# Side-chain swaps in a nanobody against a Paenibacillus DUF3908 protein

A histidine on one of the target's loops stood out at this site, with side chains from all three of the nanobody's binding loops (CDRs) gathered around it. The target was a DUF3908 domain-containing protein from Paenibacillus, possibly a single domain of it. Every structure and binding outcome here was predicted by computer, and none was measured.

Target sequence: MNSYHDFKREMGSISYGGYTKILSNIQKYVTDDEVRAFYPKNFFTDSAEVEFFIFTEKSIIRFRQNARASDVMYYKNFQVETLRIIKSNSRQEERQLEIKLRSGESFFFDSKADSNHHWEDTYGKYIENIFIVLK

Starting nanobody (VHH) sequence: QVQLVESGGGLVQPRGSLRLSCAASGFTFPIIFMSWYRQAPGKEREMVSTIGIGGIMTNYSDSVKGRFTISRDNAKNTVYLHMNSLKPEDTAVYYCNAWTRKREPWGQGTQVTVSS

Residues were numbered sequentially along each chain, without an antibody numbering scheme. The histidine was target H118, beside W119. The site also included a helix carrying F7 and E10, and loops carrying I14, Y16 and F43 to S47. Each round made one swap in the binder and was compared with the best design so far.

## Round 1: G52→R

G52→R was predicted to lower affinity sharply. The CDR2 glycine had only grazed target E10, and the arginine variant could not be placed reliably on the target. A salt bridge to E10 might have seemed possible, but the long, charged side chain probably did not fit. The swap was dropped.

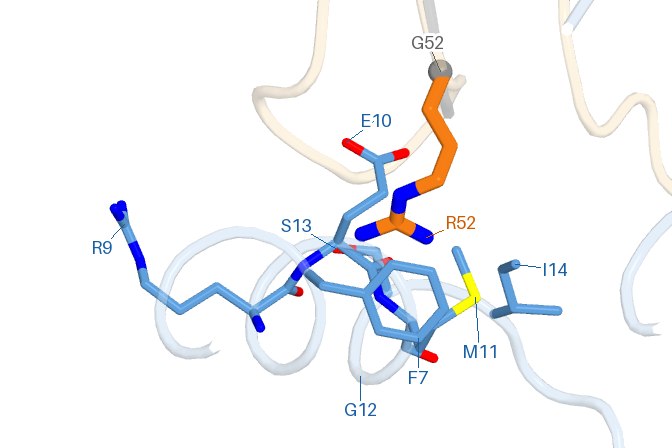
G52→R laid onto the earlier design's pose near target E10, M11 and I14, with the old side chain in gray, the new one in orange and target residues in blue. Dashes in these pictures mark polar contacts in a single prediction; a bond that most other predictions lack is treated as absent in the text.

## Round 2: G52→Q

Under G52→Q, predicted binding was about the same. Glutamine reached further than glycine and rested against target E10 and W119, while binder P30 met target I14. A backbone hydrogen bond to E10 passed from binder I53 to G55. The loop apparently adjusted to this neutral, flexible side chain without net benefit, and glycine stayed.

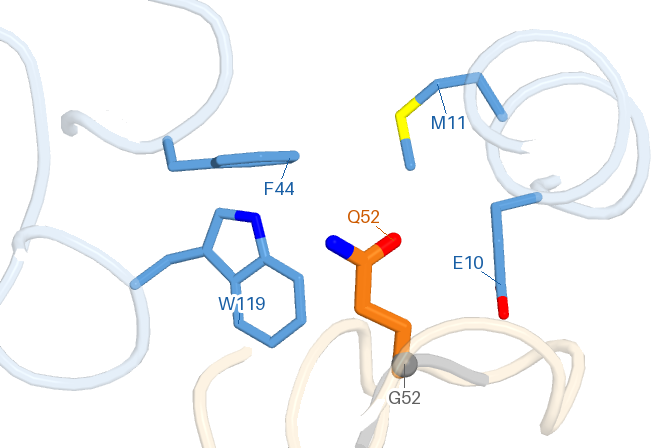
G52→Q with target E10, M11, F44 and W119.

## Round 3: R101→I

For the R101→I variant, predicted affinity declined. The CDR3 arginine had leaned on target Y16 and hydrogen-bonded to Y19 and the backbone of F43 and S47. Isoleucine kept only the Y16 contact. Its short hydrocarbon side chain could not replace the arginine's polar tip, which likely explained the loss. Arginine was retained.

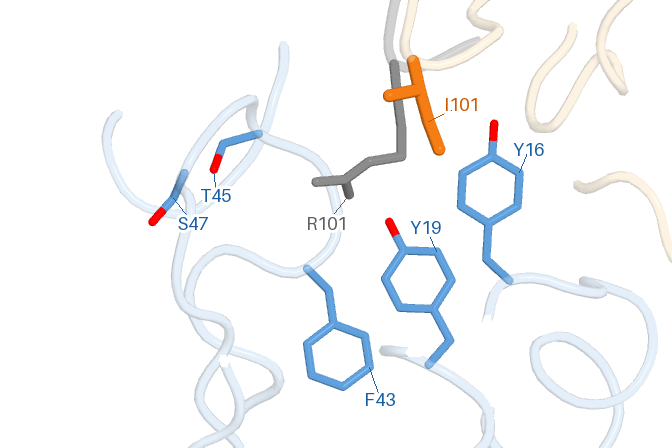
R101→I with target Y16, Y19, F43 and S47.

## Round 4: W99→L

Given W99→L, modelled binding dropped. The CDR3 tryptophan had lain against target F44, T45 and H118, whereas leucine merely brushed N116 and H118. Binder T50 also lost its hydrogen bond to the H118 backbone. Hydrophobic character alone seemed insufficient without the reach of the broad indole ring, and the swap was set aside.

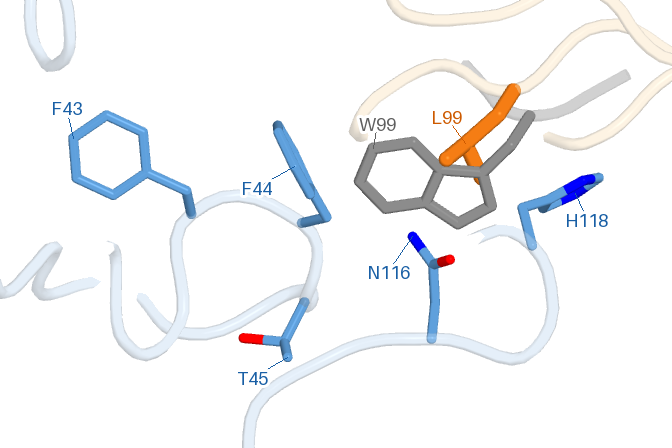
W99→L with target F44, T45, N116 and H118.

## Round 5: M57→R

M57→R greatly weakened predicted binding. The CDR2 methionine had nestled among target N2, F7, E10 and W119, with its backbone hydrogen-bonded to E10. With arginine, the model found no dependable arrangement of the complex. A bulky charged group was probably a poor match for this partly aromatic pocket, even with a glutamate nearby. Methionine stayed.

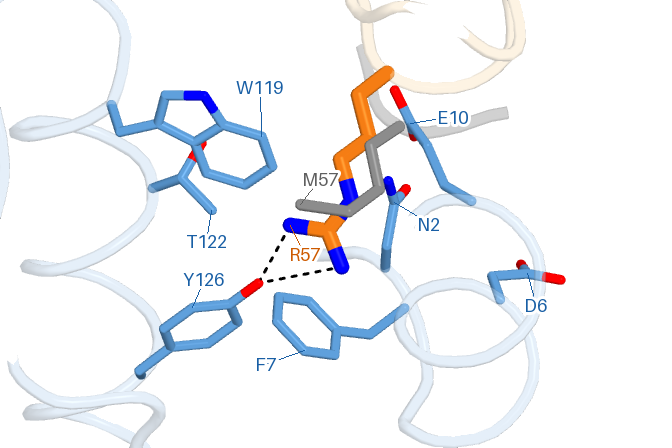
M57→R with target N2, F7, E10 and W119.

## Round 6: N97→P

N97→P was predicted to enhance affinity by a wide margin. The asparagine at the base of CDR3 had touched and hydrogen-bonded to target H118, while proline made no persistent contact. Binder I53 also lost touch with target I14, and binder E104 lost its hydrogen bond to H118.

The contacts did not explain the gain. Proline restricts the backbone and may have held CDR3 in a suitable shape. This variant became the best design so far.

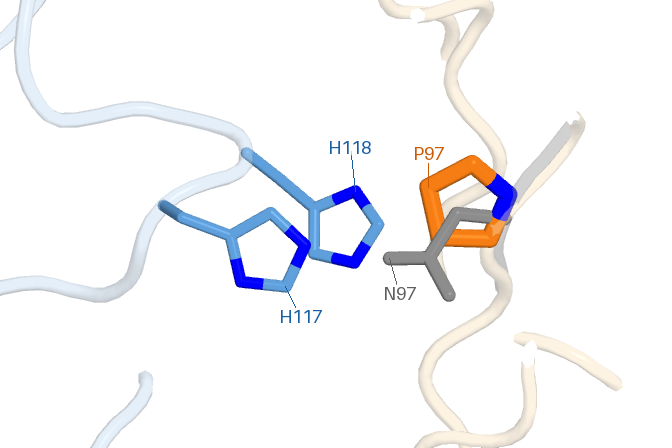
N97→P with target H117 and H118.

## Round 7: G52→L

Under G52→L, predicted binding was worse. Glycine had only skimmed target E10 and W119, while leucine pressed against both and against F44. As with glutamine, a backbone hydrogen bond to E10 moved from binder I53 to G55, so that shift alone could not explain the decline. Branched leucine may have fitted the space less easily than flexible glutamine. Glycine was kept.

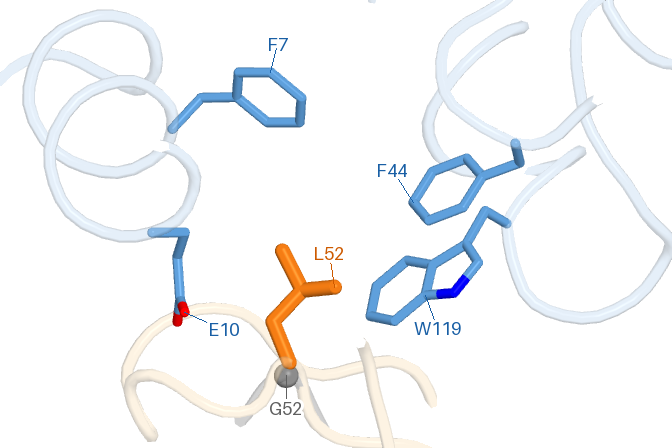
G52→L with target E10, F44 and W119.

## Round 8: G55→D

For the G55→D variant, computed affinity fell steeply. This CDR2 glycine had sat at the edge of target E10, and the aspartate variant gave no trustworthy bound structure. Repulsion between two carboxylates was a plausible cause, as was losing glycine's backbone freedom in the turn. The swap was discarded.

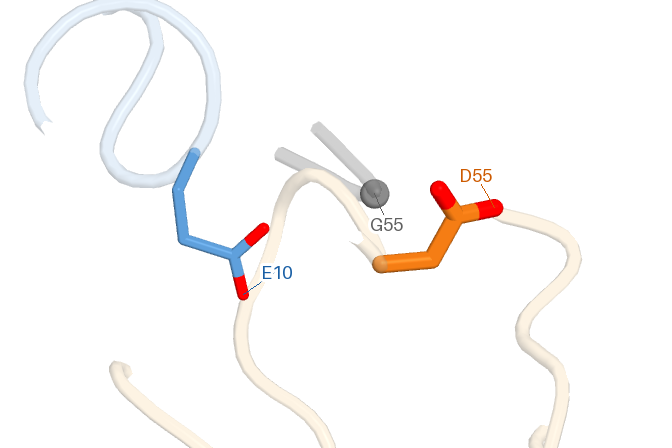
G55→D with target E10.

## Round 9: M34→S

With M34→S, predicted binding rose. Neither side chain at this CDR1 position made lasting contact with the target, but binder I53 again met target I14, and binder E104 recovered its hydrogen bond to H118.

This position usually points into a nanobody's core, so the effect was presumably indirect, perhaps a smaller side chain letting the loops settle differently. The variant, carrying P97 and S34, became the best design so far.

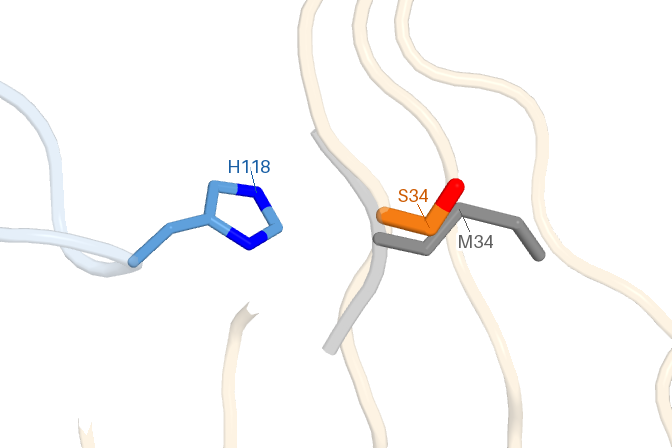
M34→S with target H118.

## Round 10: W99→N

W99→N weakened modelled binding severely. Tryptophan had covered target F44 and T45, while asparagine held no stable contact. Binder I32 came away from target I14 and Y19, and binder Y37 no longer lay against H118.

New contacts appeared, including a salt bridge from binder R101 to target D46 and a hydrogen bond from binder N59 to target K125. They apparently could not make up for the missing ring, and tryptophan stayed.

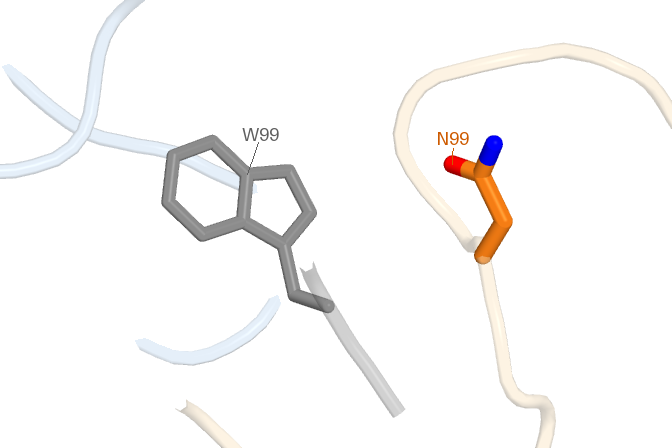
W99→N with the old binder laid onto the new pose, where no target residue was close enough to draw.

## Round 11: F33→M

F33→M was predicted to lower affinity. At this CDR1 position, methionine reached the same target residues as phenylalanine: F44, H118 and W119. Binder W99 gained contact with H118, but binder I32 left target Y19 and binder N59 lost a hydrogen bond to the H118 backbone. A flat, rigid ring probably suited this aromatic cluster better than a flexible chain. Phenylalanine was retained.

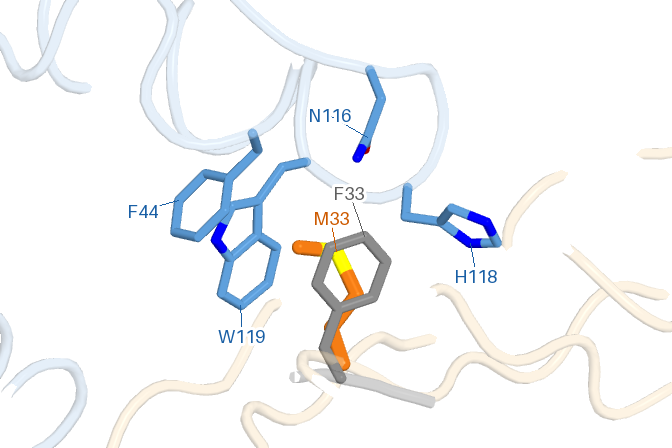
F33→M with target F44, H118 and W119.

## Round 12: M57→F

Under M57→F, predicted binding was far worse. Phenylalanine kept methionine's contacts with target F7, E10 and W119, including the backbone hydrogen bond, and reached D6 and T122 in place of N2. Some contacts formed elsewhere, but binder I32 lost target I14 and Y19, and binder I56 lost target D6.

The rigid ring may have pushed the nanobody out of position. Taken with the arginine result, this suggested a pocket suited to a slim, flexible, uncharged side chain. Methionine stayed.

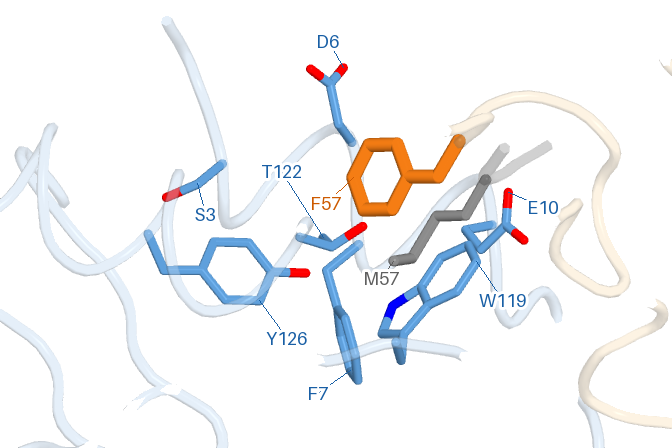
M57→F with target D6, F7, E10, W119 and T122.

## Round 13: I53→P

For the I53→P variant, modelled affinity declined. The CDR2 isoleucine had touched target I14 and made a backbone hydrogen bond to E10. Proline touched both residues but lost that bond, as expected without a backbone NH. Binder N59 also left target W119, and binder R101 lost its bond to the target's F43 backbone. The missing donor and a stiffer loop could both have contributed. The swap was dropped.

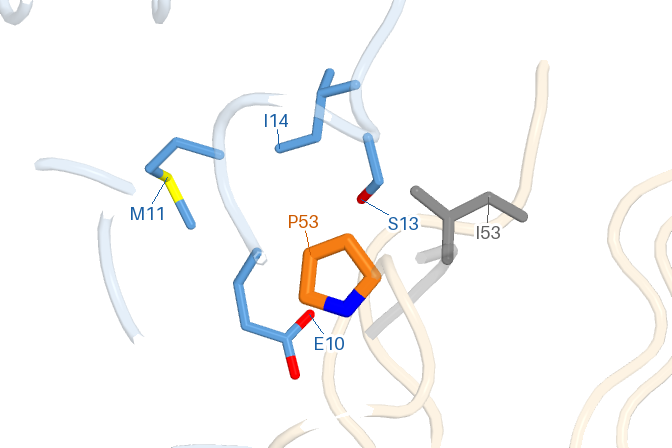
I53→P with target E10, S13 and I14.

## Round 14: W99→T

Given W99→T, predicted binding dropped heavily. Where tryptophan had rested on target F44 and T45, threonine left the model unable to settle on a binding position. Leucine had cost less than either small polar replacement, suggesting that both size and nonpolar surface mattered here. Tryptophan was kept.

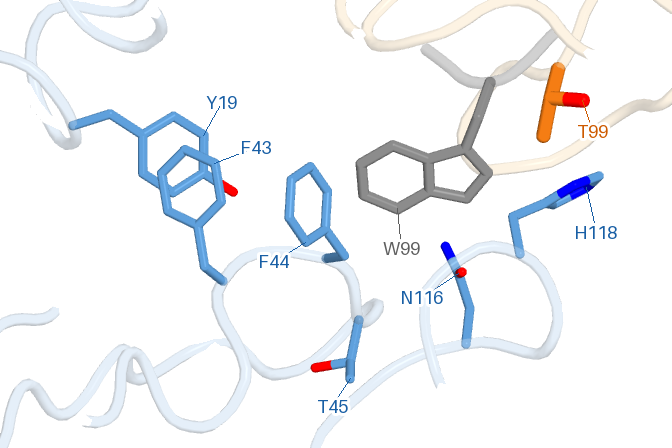
W99→T with target F44, T45 and H118.

## Round 15: E104→R

E104→R markedly weakened predicted binding. The CDR3 glutamate had hydrogen-bonded to target H118, whereas arginine made no consistent contact. Binder Y37 and N59 also lost interactions with H118, and binder I32 lost target Y19. A carboxylate can accept a hydrogen bond from histidine and arginine cannot, so the charge reversal probably unsettled this region. Glutamate stayed.

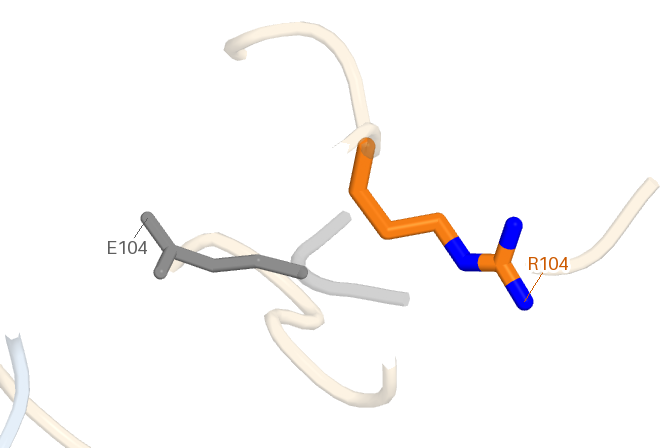
E104→R with the old binder laid onto the new pose, where no target residue was close enough to draw.

## Round 16: G54→Y

G54→Y was predicted to enhance affinity. Glycine had offered only a backbone hydrogen bond to target E10. Tyrosine preserved it, lay against E10 and S13, and hydrogen-bonded to the S13 backbone. Binder G55 gained a backbone bond to E10 as well. This CDR2 position apparently had room for a ring that added contact while the existing bond held. The swap was carried forward.

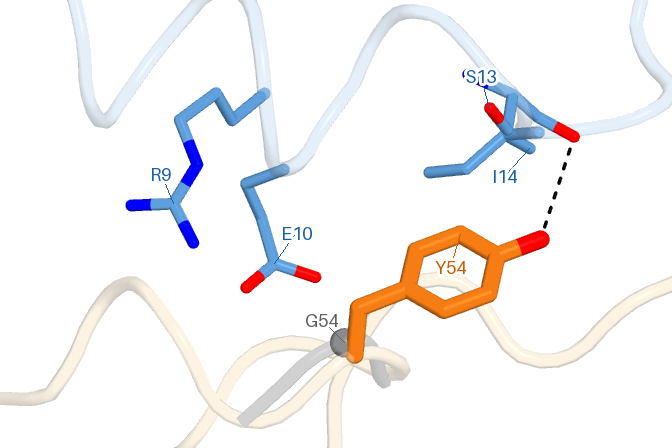
G54→Y with target R9, E10, S13 and I14.

## The resulting design

The best design overall combined N97→P, M34→S and G54→Y. It was predicted to bind far better than the starting nanobody, and its interface was modelled with confidence.

Final sequence: QVQLVESGGGLVQPRGSLRLSCAASGFTFPIIFSSWYRQAPGKEREMVSTIGIYGIMTNYSDSVKGRFTISRDNAKNTVYLHMNSLKPEDTAVYYCPAWTRKREPWGQGTQVTVSS

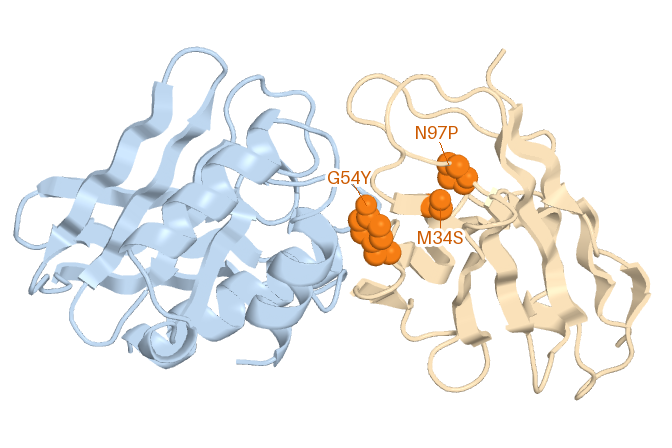
The whole final complex, with the target in pale blue, the binder in pale orange and side chains that differ from the start as orange spheres.

## What this target wants from a binder

Around target F44, H118 and W119, the predictions favored aromatic side chains, with binder F33 amid that cluster and W99 against F44 and T45. Target H118 also drew hydrogen bonds from binder S35, Y37, T50 and E104, of which only E104 was swapped. Binder R101 supplied the long reach and hydrogen-bond donors suited to target Y19 and the backbone of the F43 to S47 loop.

At target E10, the predictions favored backbone hydrogen bonds from binder positions 53 to 57, with tyrosine at 54 extending to target S13 and methionine at 57 fitting against target F7 and W119. Binder position 52 accepted glycine or glutamine. Proline at 97 and serine at 34 were also favored, probably through loop shape.

The predictions argued against arginine or leucine at binder position 52, proline at 53, aspartate at 55, and arginine or phenylalanine at 57. They also disfavored giving up the rings at 33 and 99, the polar tip at 101 or the acid at 104. Touching more of the target did not by itself improve predicted binding.